The site on this bacterial S-adenosyl-L-methionine-dependent methyltransferase posed a mixed chemical problem: a minibinder had to cover greasy helical surfaces while accommodating nearby arginines and the polar backbone of several loops. None of the binders was made or assayed, so all structures and binding effects here are computed.

Target sequence: MVLAAVEQHQPPGQRLVDDDLAATFLPAPARWLTEATRSAVLRKLFIAAMDRSGPGLWANLTCRKQFVADKLDDALDDIDAVVILGAGLDTRAYQLARRTQIPVFEVDLAVNIARKSAAVRRVLGALPRSVRLVAVDFERDDVLTALAEYGYLTDYRVFFIWEGVTQYLTEHAVRATLDGLRPVAAGSRLVFTYVRRDFIEGRNLYGTPKLYRRTRQRRQLWHFGLQPEDVAGFLAGYSWRLIEQVGPEQLVHRYVQPTGRNLTASQIEWSAYAEKR

Starting binder, 63 residues: MKKDDDDDDKERELERFIDKAVDFLLVVEFSFGSYFPDPDDEKYYKKMFKEILKLFREFRDDD

Here is the predicted structure of the unmutated complex.
Amino acid sequence: MVLAAVEQHQPPGQRLVDDDLAATFLPAPARWLTEATRSAVLRKLFIAAMDRSGPGLWANLTCRKQFVADKLDDALDDIDAVVILGAGLDTRAYQLARRTQIPVFEVDLAVNIARKSAAVRRVLGALPRSVRLVAVDFERDDVLTALAEYGYLTDYRVFFIWEGVTQYLTEHAVRATLDGLRPVAAGSRLVFTYVRRDFIEGRNLYGTPKLYRRTRQRRQLWHFGLQPEDVAGFLAGYSWRLIEQVGPEQLVHRYVQPTGRNLTASQIEWSAYAEKR
Amino acid sequence: MKKDDDDDDKERELERFIDKAVDFLLVVEFSFGSYFPDPDDEKYYKKMFKEILKLFREFRDDD
Repeated sequence: MVLAAVEQHQPPGQRLVDDDLAATFLPAPARWLTEATRSAVLRKLFIAAMDRSGPGLWANLTCRKQFVADKLDDALDDIDAVVILGAGLDTRAYQLARRTQIPVFEVDLAVNIARKSAAVRRVLGALPRSVRLVAVDFERDDVLTALAEYGYLTDYRVFFIWEGVTQYLTEHAVRATLDGLRPVAAGSRLVFTYVRRDFIEGRNLYGTPKLYRRTRQRRQLWHFGLQPEDVAGFLAGYSWRLIEQVGPEQLVHRYVQPTGRNLTASQIEWSAYAEKR
Repeated sequence: MKKDDDDDDKERELERFIDKAVDFLLVVEFSFGSYFPDPDDEKYYKKMFKEILKLFREFRDDD
């Protein structure tokens, strides 16, 4: 969100992601700071400082949003609904509401849904008719059961987005969520991100010891990881066929190099795109 | 000599402001992107933002 908001101030053709709503959903202090990045000098300093603090973070958090957008655009005519698992302050539901009437379910913890609802009321006045805010705890609740109360139908081909979430869950919750999705119609799609298991376990920090301290040592925020070579087999156990996955080299080549910018992407996060069998 | 010291002080003020602003924006990014938000996060980024405003006013007032 924050990084996407700053990216909107880049010249045309140099943006890593297009998101004109990104700044508007932010809390007021963050909005104020993102406005300061209209200055090219301040923006370059912010990006450089953020990349010093977390190498590859800027490119990764922006380019993964474009990867998700590309897969959604490609699939849009083949799906009946979009489900955003762990939506946070993501703007994608509201971008979709401008161009289609298919239902978009934003799923998150009750506290995060309350934050989203307040932001939507402030920015838009009312929730778009196609958008549904669904309170779910992935550690306790069944996702499809909750969605049914908001108009999910079992024959929907669903595009699931699970961006920046899986690392926060226990392995049990990740597997239980995928188990709960088994009834989803064939031809449904899943795009998700994951953190490498060797990073989670502390075996390779990929040059980001500050991130490891924040996420594993001080607060133990991140619990789940996968190795890229295991993802196809992992997904197949839940009837998902891996179509594509992208690591840092693919993100840089696909999204950074065309802009002419000199950014690297984080080694620790990968994105995967799959189809329900 | 004194002019060089004033330029160094102003450059250090800008770097501190930028570093604090980046730290704040990363906390906002992770807090609002985190599935398990910490109840103390609001207290955290309010305190950080007060420090950012102090640094910004000091930098601006030196102009």

The starting binder met the target with two helices and the loop between them. Each candidate was built on the best design so far, the incumbent, and compared with it.

## Candidate 1: A21V/Y35I/F49Q

The predicted grip of the A21V/Y35I/F49Q variant on the target loosened. In the incumbent, first-helix Ala21 touched the target's Leu33 and Phe46, loop Tyr35 lay among its Leu109, Phe138, Val165 and Leu169, and second-helix Phe49 met its Pro29 and Trp32. The variant could not be placed reliably. Losing two aromatic rings may have hurt, but no replacement was isolated.

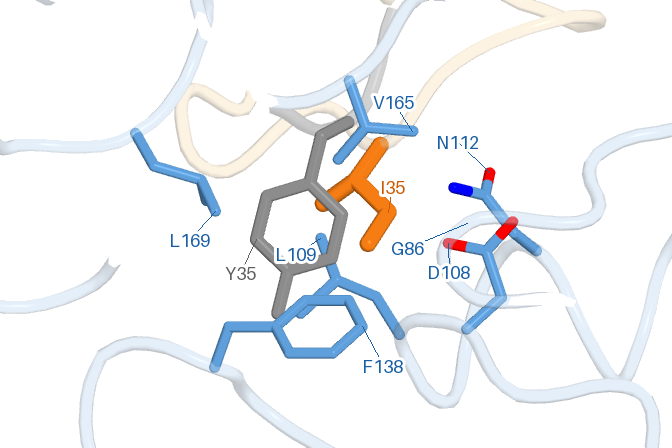
Y35I near the target's Leu109, Phe138 and Val165, with the old side chain gray, the new one orange and target residues blue. Dashes in these pictures mark polar contacts in a single prediction; the text follows the consensus of the predictions, so the two can differ.

## Candidate 2: F17N/E29K/D38W

For F17N/E29K/D38W, the model indicated impaired binding. Binder Glu29 had hydrogen-bonded to the backbone of the target's Met1 and Val2, and Asp38 had paired with target Arg219, while binder Phe17 made only marginal contact. No dependable pose emerged, but neither lysine nor tryptophan could have supplied the carboxylate it replaced.

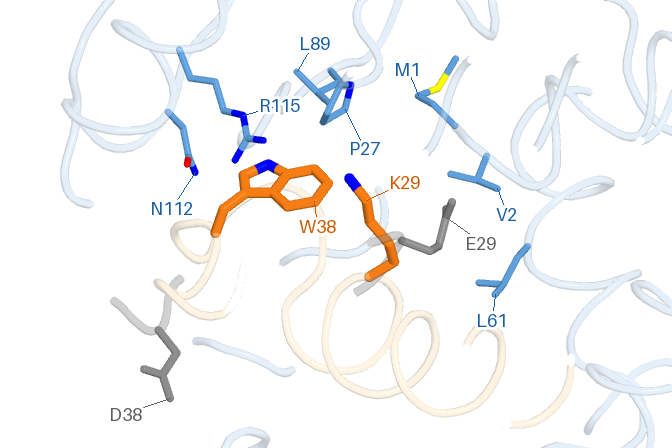
E29K and D38W, shown with target residues including Met1, Val2 and Arg115.

## Candidate 3: A21I/V22R/E29Y

A21I/V22R/E29Y amounted to a predicted downgrade in binding. Binder Val22 had rested against the target's Phe46, Ala49 and Met50, a nonpolar patch probably ill suited to arginine. The candidate also enlarged binder Ala21 and removed the Glu29 carboxylate, and its uncertain placement left the cause open.

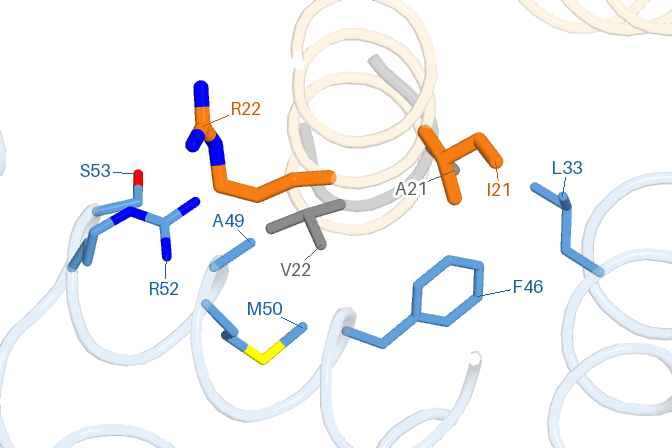
V22R and A21I laid onto the incumbent's pose, near target Leu33, Phe46 and Met50.

## Candidate 4: V28M/S34W/P37N

The computed verdict on binding for V28M/S34W/P37N was unfavorable. Binder Val28 had touched the target's Val2 and Ala30, Ser34 its Tyr168, and Pro37 its Val111 and Asn112. A bulky tryptophan may have crowded the binder's loop, though there was no trustworthy pose to confirm it.

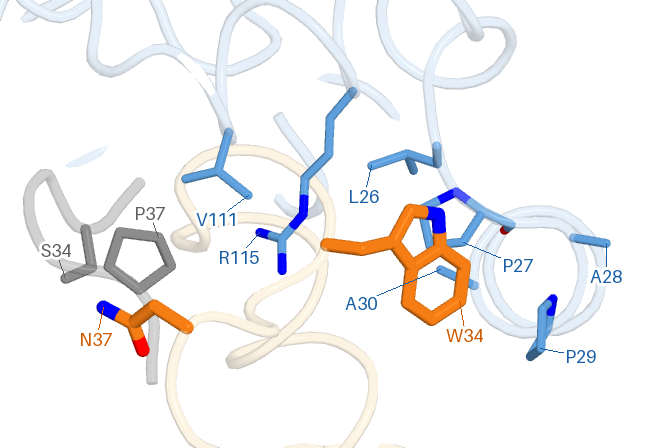
S34W and P37N laid onto the incumbent's pose, with target Pro27, Val111 and Arg115.

## Candidate 5: P37Y

With P37Y in place, predicted binding rose. The new loop tyrosine kept proline's contact with target Val111 but not with Asn112. Nearby, binder Tyr35 gained the target's Gly86 and Asp108, while binder Phe36 formed a backbone hydrogen bond to Asn112 and left Leu109 and Leu169. Removing proline's constraint plausibly let the loop settle differently. This became the incumbent.

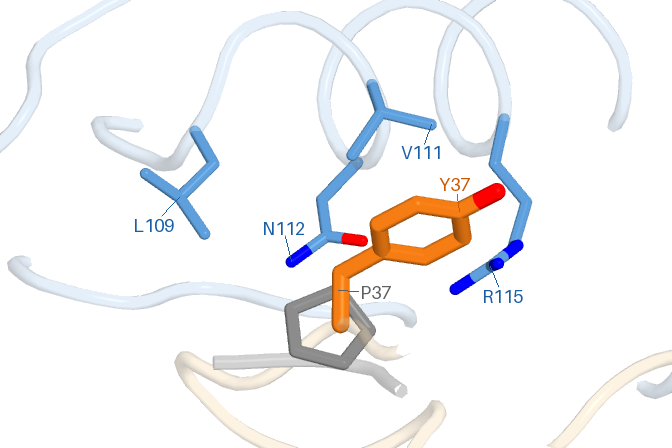
P37Y beside the target's Val111 and Asn112.

## Candidate 6: Y35L

Y35L weakened the binder's modelled hold on the target. Tyrosine had filled a pocket including target Leu109, Phe138, Val165 and Leu169, hydrogen-bonding to Asp137 and the Phe138 backbone. Leucine only grazed target Asn112, and binder Phe36 lost its links to Asn112 and Tyr168. Hydrophobicity alone seemed insufficient without tyrosine's reach and hydroxyl.

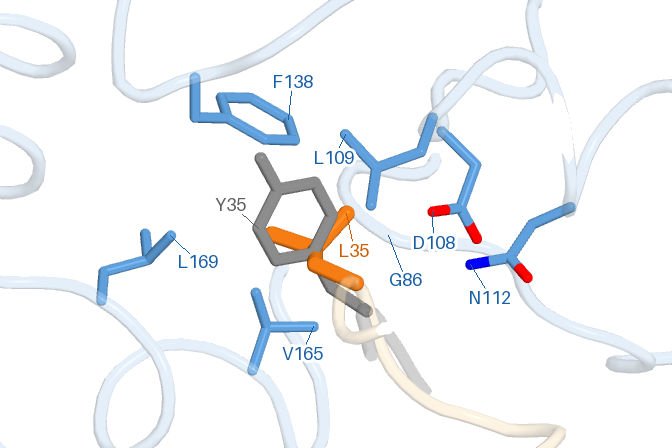
Y35L with the target's Leu109, Asn112, Phe138 and Val165.

## Candidate 7: I18N/L25Y/F30M

Modelling of I18N/L25Y/F30M showed severely impaired binding. All three first-helix positions had made nonpolar contacts: Ile18 with the target's Leu45 and Phe46, Leu25 with its Val2, Ala30, Leu33 and Phe46, and Phe30 with its Leu211. Burying an amide or hydroxyl there may have been costly, but the binder's position was unresolved.

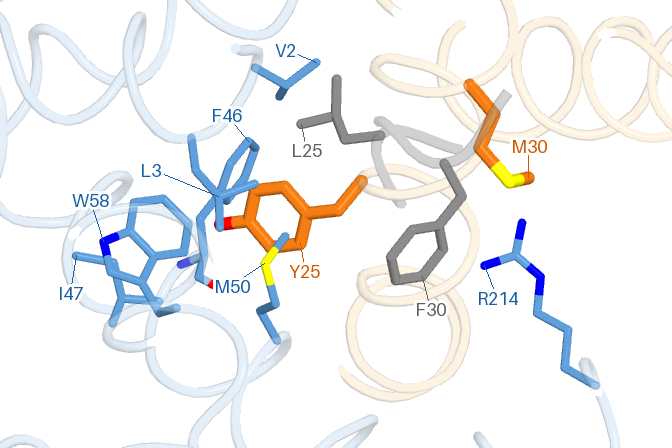
L25Y and F30M laid onto the incumbent's pose, with target Val2, Phe46 and Arg214.

## Candidate 8: D19N/V27H/E29A

D19N/V27H/E29A was a step down in expected binding. Binder Asn19 lost aspartate's salt bridge with target Arg52, and Ala29 lost glutamate's bonds to the backbone of target Met1 and Val2. Binder position 27 had no consistent contact either way. The lost polar interactions probably outweighed new contacts with target Trp222 and Tyr168.

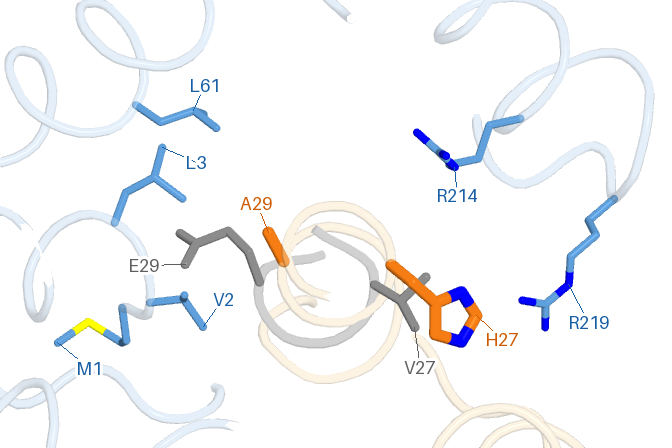
E29A and V27H, shown with target Met1, Val2, Leu3 and Arg214.

## Candidate 9: L25M/S31T/G33D

L25M/S31T/G33D was judged favorable for predicted binding. Binder Met25 kept the target's Val2 and Phe46 and traded its Ala30 and Leu33 for Met50 and Trp58, suggesting that a flexible nonpolar chain suited this pocket. Where glycine had hardly made contact, binder Asp33 hydrogen-bonded to the backbone of target Met1 and Leu89. Binder Thr31 stayed peripheral. Credit could not be divided, and all three were carried forward.

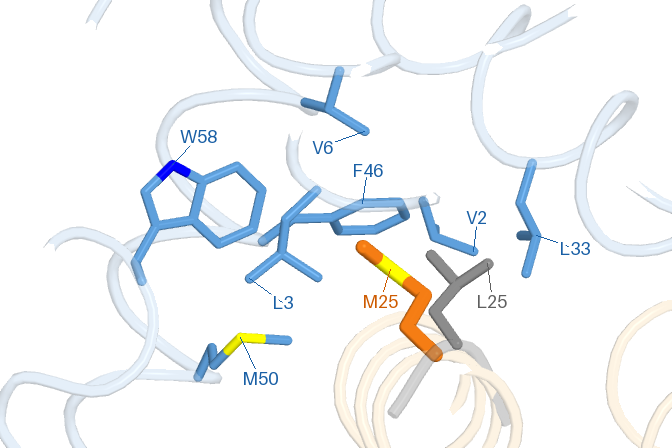
L25M among the target's Val2, Phe46, Met50 and Trp58.

## Candidate 10: I18P/M25A/D33S

Under I18P/M25A/D33S, predicted binding fell sharply. No credible pose was found. Proline could have disrupted the first helix beside target Leu45 and Phe46, alanine was probably too short to reach target Met50 and Trp58, and serine lacked the carboxylate of binder Asp33.

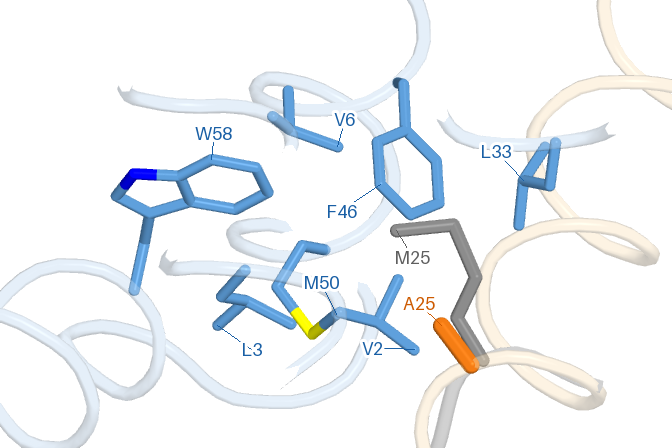
M25A with the target's Val2, Phe46, Met50 and Trp58.

## Candidate 11: F56M

The modelled grip slackened with F56M. Both side chains at this second-helix position lay against target Trp32, so the contacts did not explain the result. A ring may simply have matched the flat indole better.

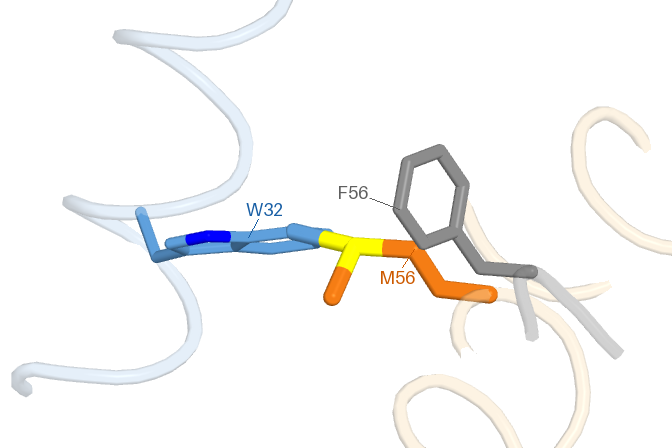
F56M beside the target's Trp32.

## Candidate 12: F36Y

The model reported essentially unaltered binding for F36Y. The loop ring still met target Tyr168 and Leu221 and now hydrogen-bonded to Arg219, but binder Asp38 lost its salt bridge to that arginine. The effects may have cancelled, and the incumbent kept Phe36.

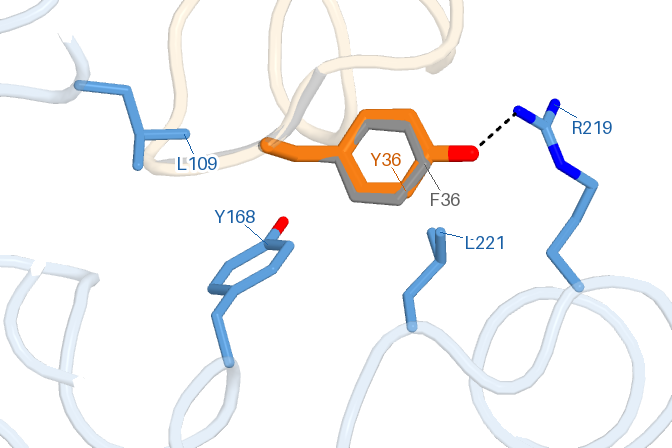
F36Y near the target's Tyr168, Arg219 and Leu221.

## Candidate 13: I18V/V28F/F56Y

I18V/V28F/F56Y counted as an upgrade to predicted binding. Binder Val28 had touched only target Val2, whereas phenylalanine also reached Leu26, Pro27, Ala30 and Leu89. Binder Val18 retained the target's Leu45 and Phe46, and Tyr56 its Trp32, although Tyr35 lost its bond to target Asp137. The broader nonpolar contact at position 28 was the likeliest contributor, but was never isolated. All three joined the incumbent.

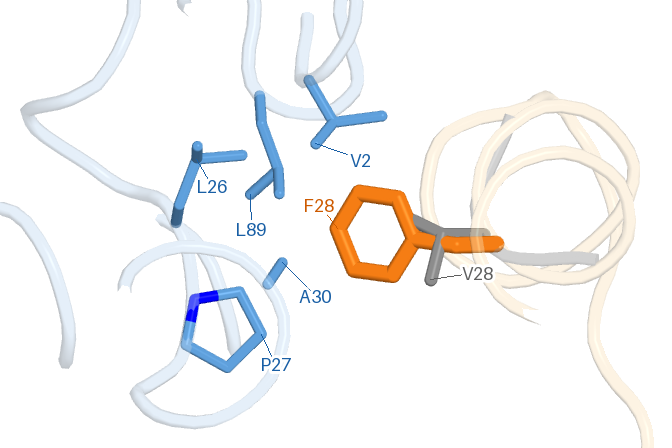
V28F among the target's Val2, Leu26, Pro27, Ala30 and Leu89.

## Candidate 14: F30M/D33L/Y37R

The computed effect of F30M/D33L/Y37R on binding was strongly unfavorable. Binder Met30 kept target Leu211 but lost the ring's contacts with Arg214 and Trp222. Binder Leu33 gave up aspartate's bonds to the target backbone, and Arg37 met target Leu109 instead of Val111. Binder Phe28 also lost target Leu26 and Leu89, suggesting that the disturbance spread.

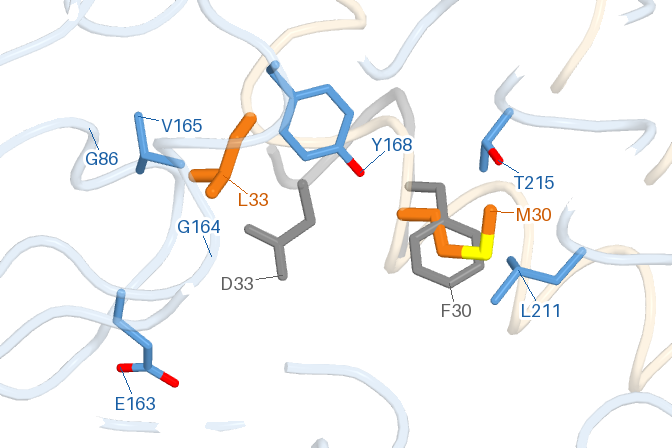
F30M and D33L, shown with target Gly86, Tyr168 and Leu211.

## Candidate 15: D23W/D38Y/F49M

With D23W/D38Y/F49M, expected binding dropped steeply. Binder Asp23 and Asp38 had formed salt bridges with target Arg214 and Arg219, respectively, and their aromatic replacements made little contact. Binder Met49 still met the target's Pro29 and Trp32, so the lost charge pairs were the more visible explanation.

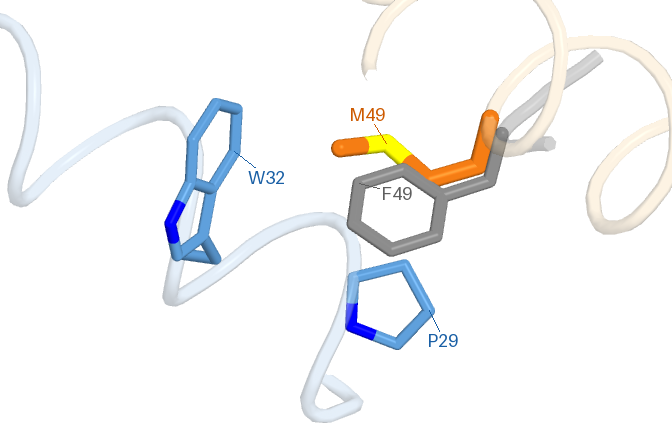
F49M beside the target's Pro29 and Trp32.

## What the predictions favored

The best design was candidate 13, which carried I18V/L25M/V28F/S31T/G33D/P37Y/F56Y. Its predicted binding was far better than the starting binder's, and its interface was modelled with confidence.

Final binder: MKKDDDDDDKERELERFVDKAVDFMLVFEFTFDSYFYDPDDEKYYKKMFKEILKLYREFRDDD

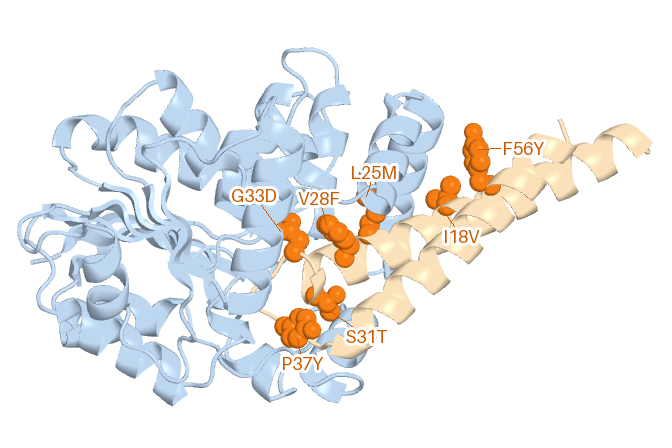
The final complex, with the target pale blue, the binder pale orange and side chains that differ from the start as orange spheres.

The predictions favored a nonpolar first-helix face: valines at binder positions 18 and 22 against target Phe46, Met25 reaching target Met50 and Trp58, and phenylalanines at 28 and 30. In the binder's loop, they favored Tyr35 in the pocket by target Phe138, either phenylalanine or tyrosine at 36, and tyrosine over proline at 37. On the second helix, a ring at 56 suited target Trp32.

Carboxylates supplied much of the polar fit, with binder Glu29 and Asp33 bonding to target backbone, and Asp19, Asp23 and Asp38 pairing with target Arg52, Arg214 and Arg219. Single replacements argued against leucine at 35 and methionine at 56. Combined replacements argued, less directly, against removing those carboxylates or putting polar residues or proline into the nonpolar helical face.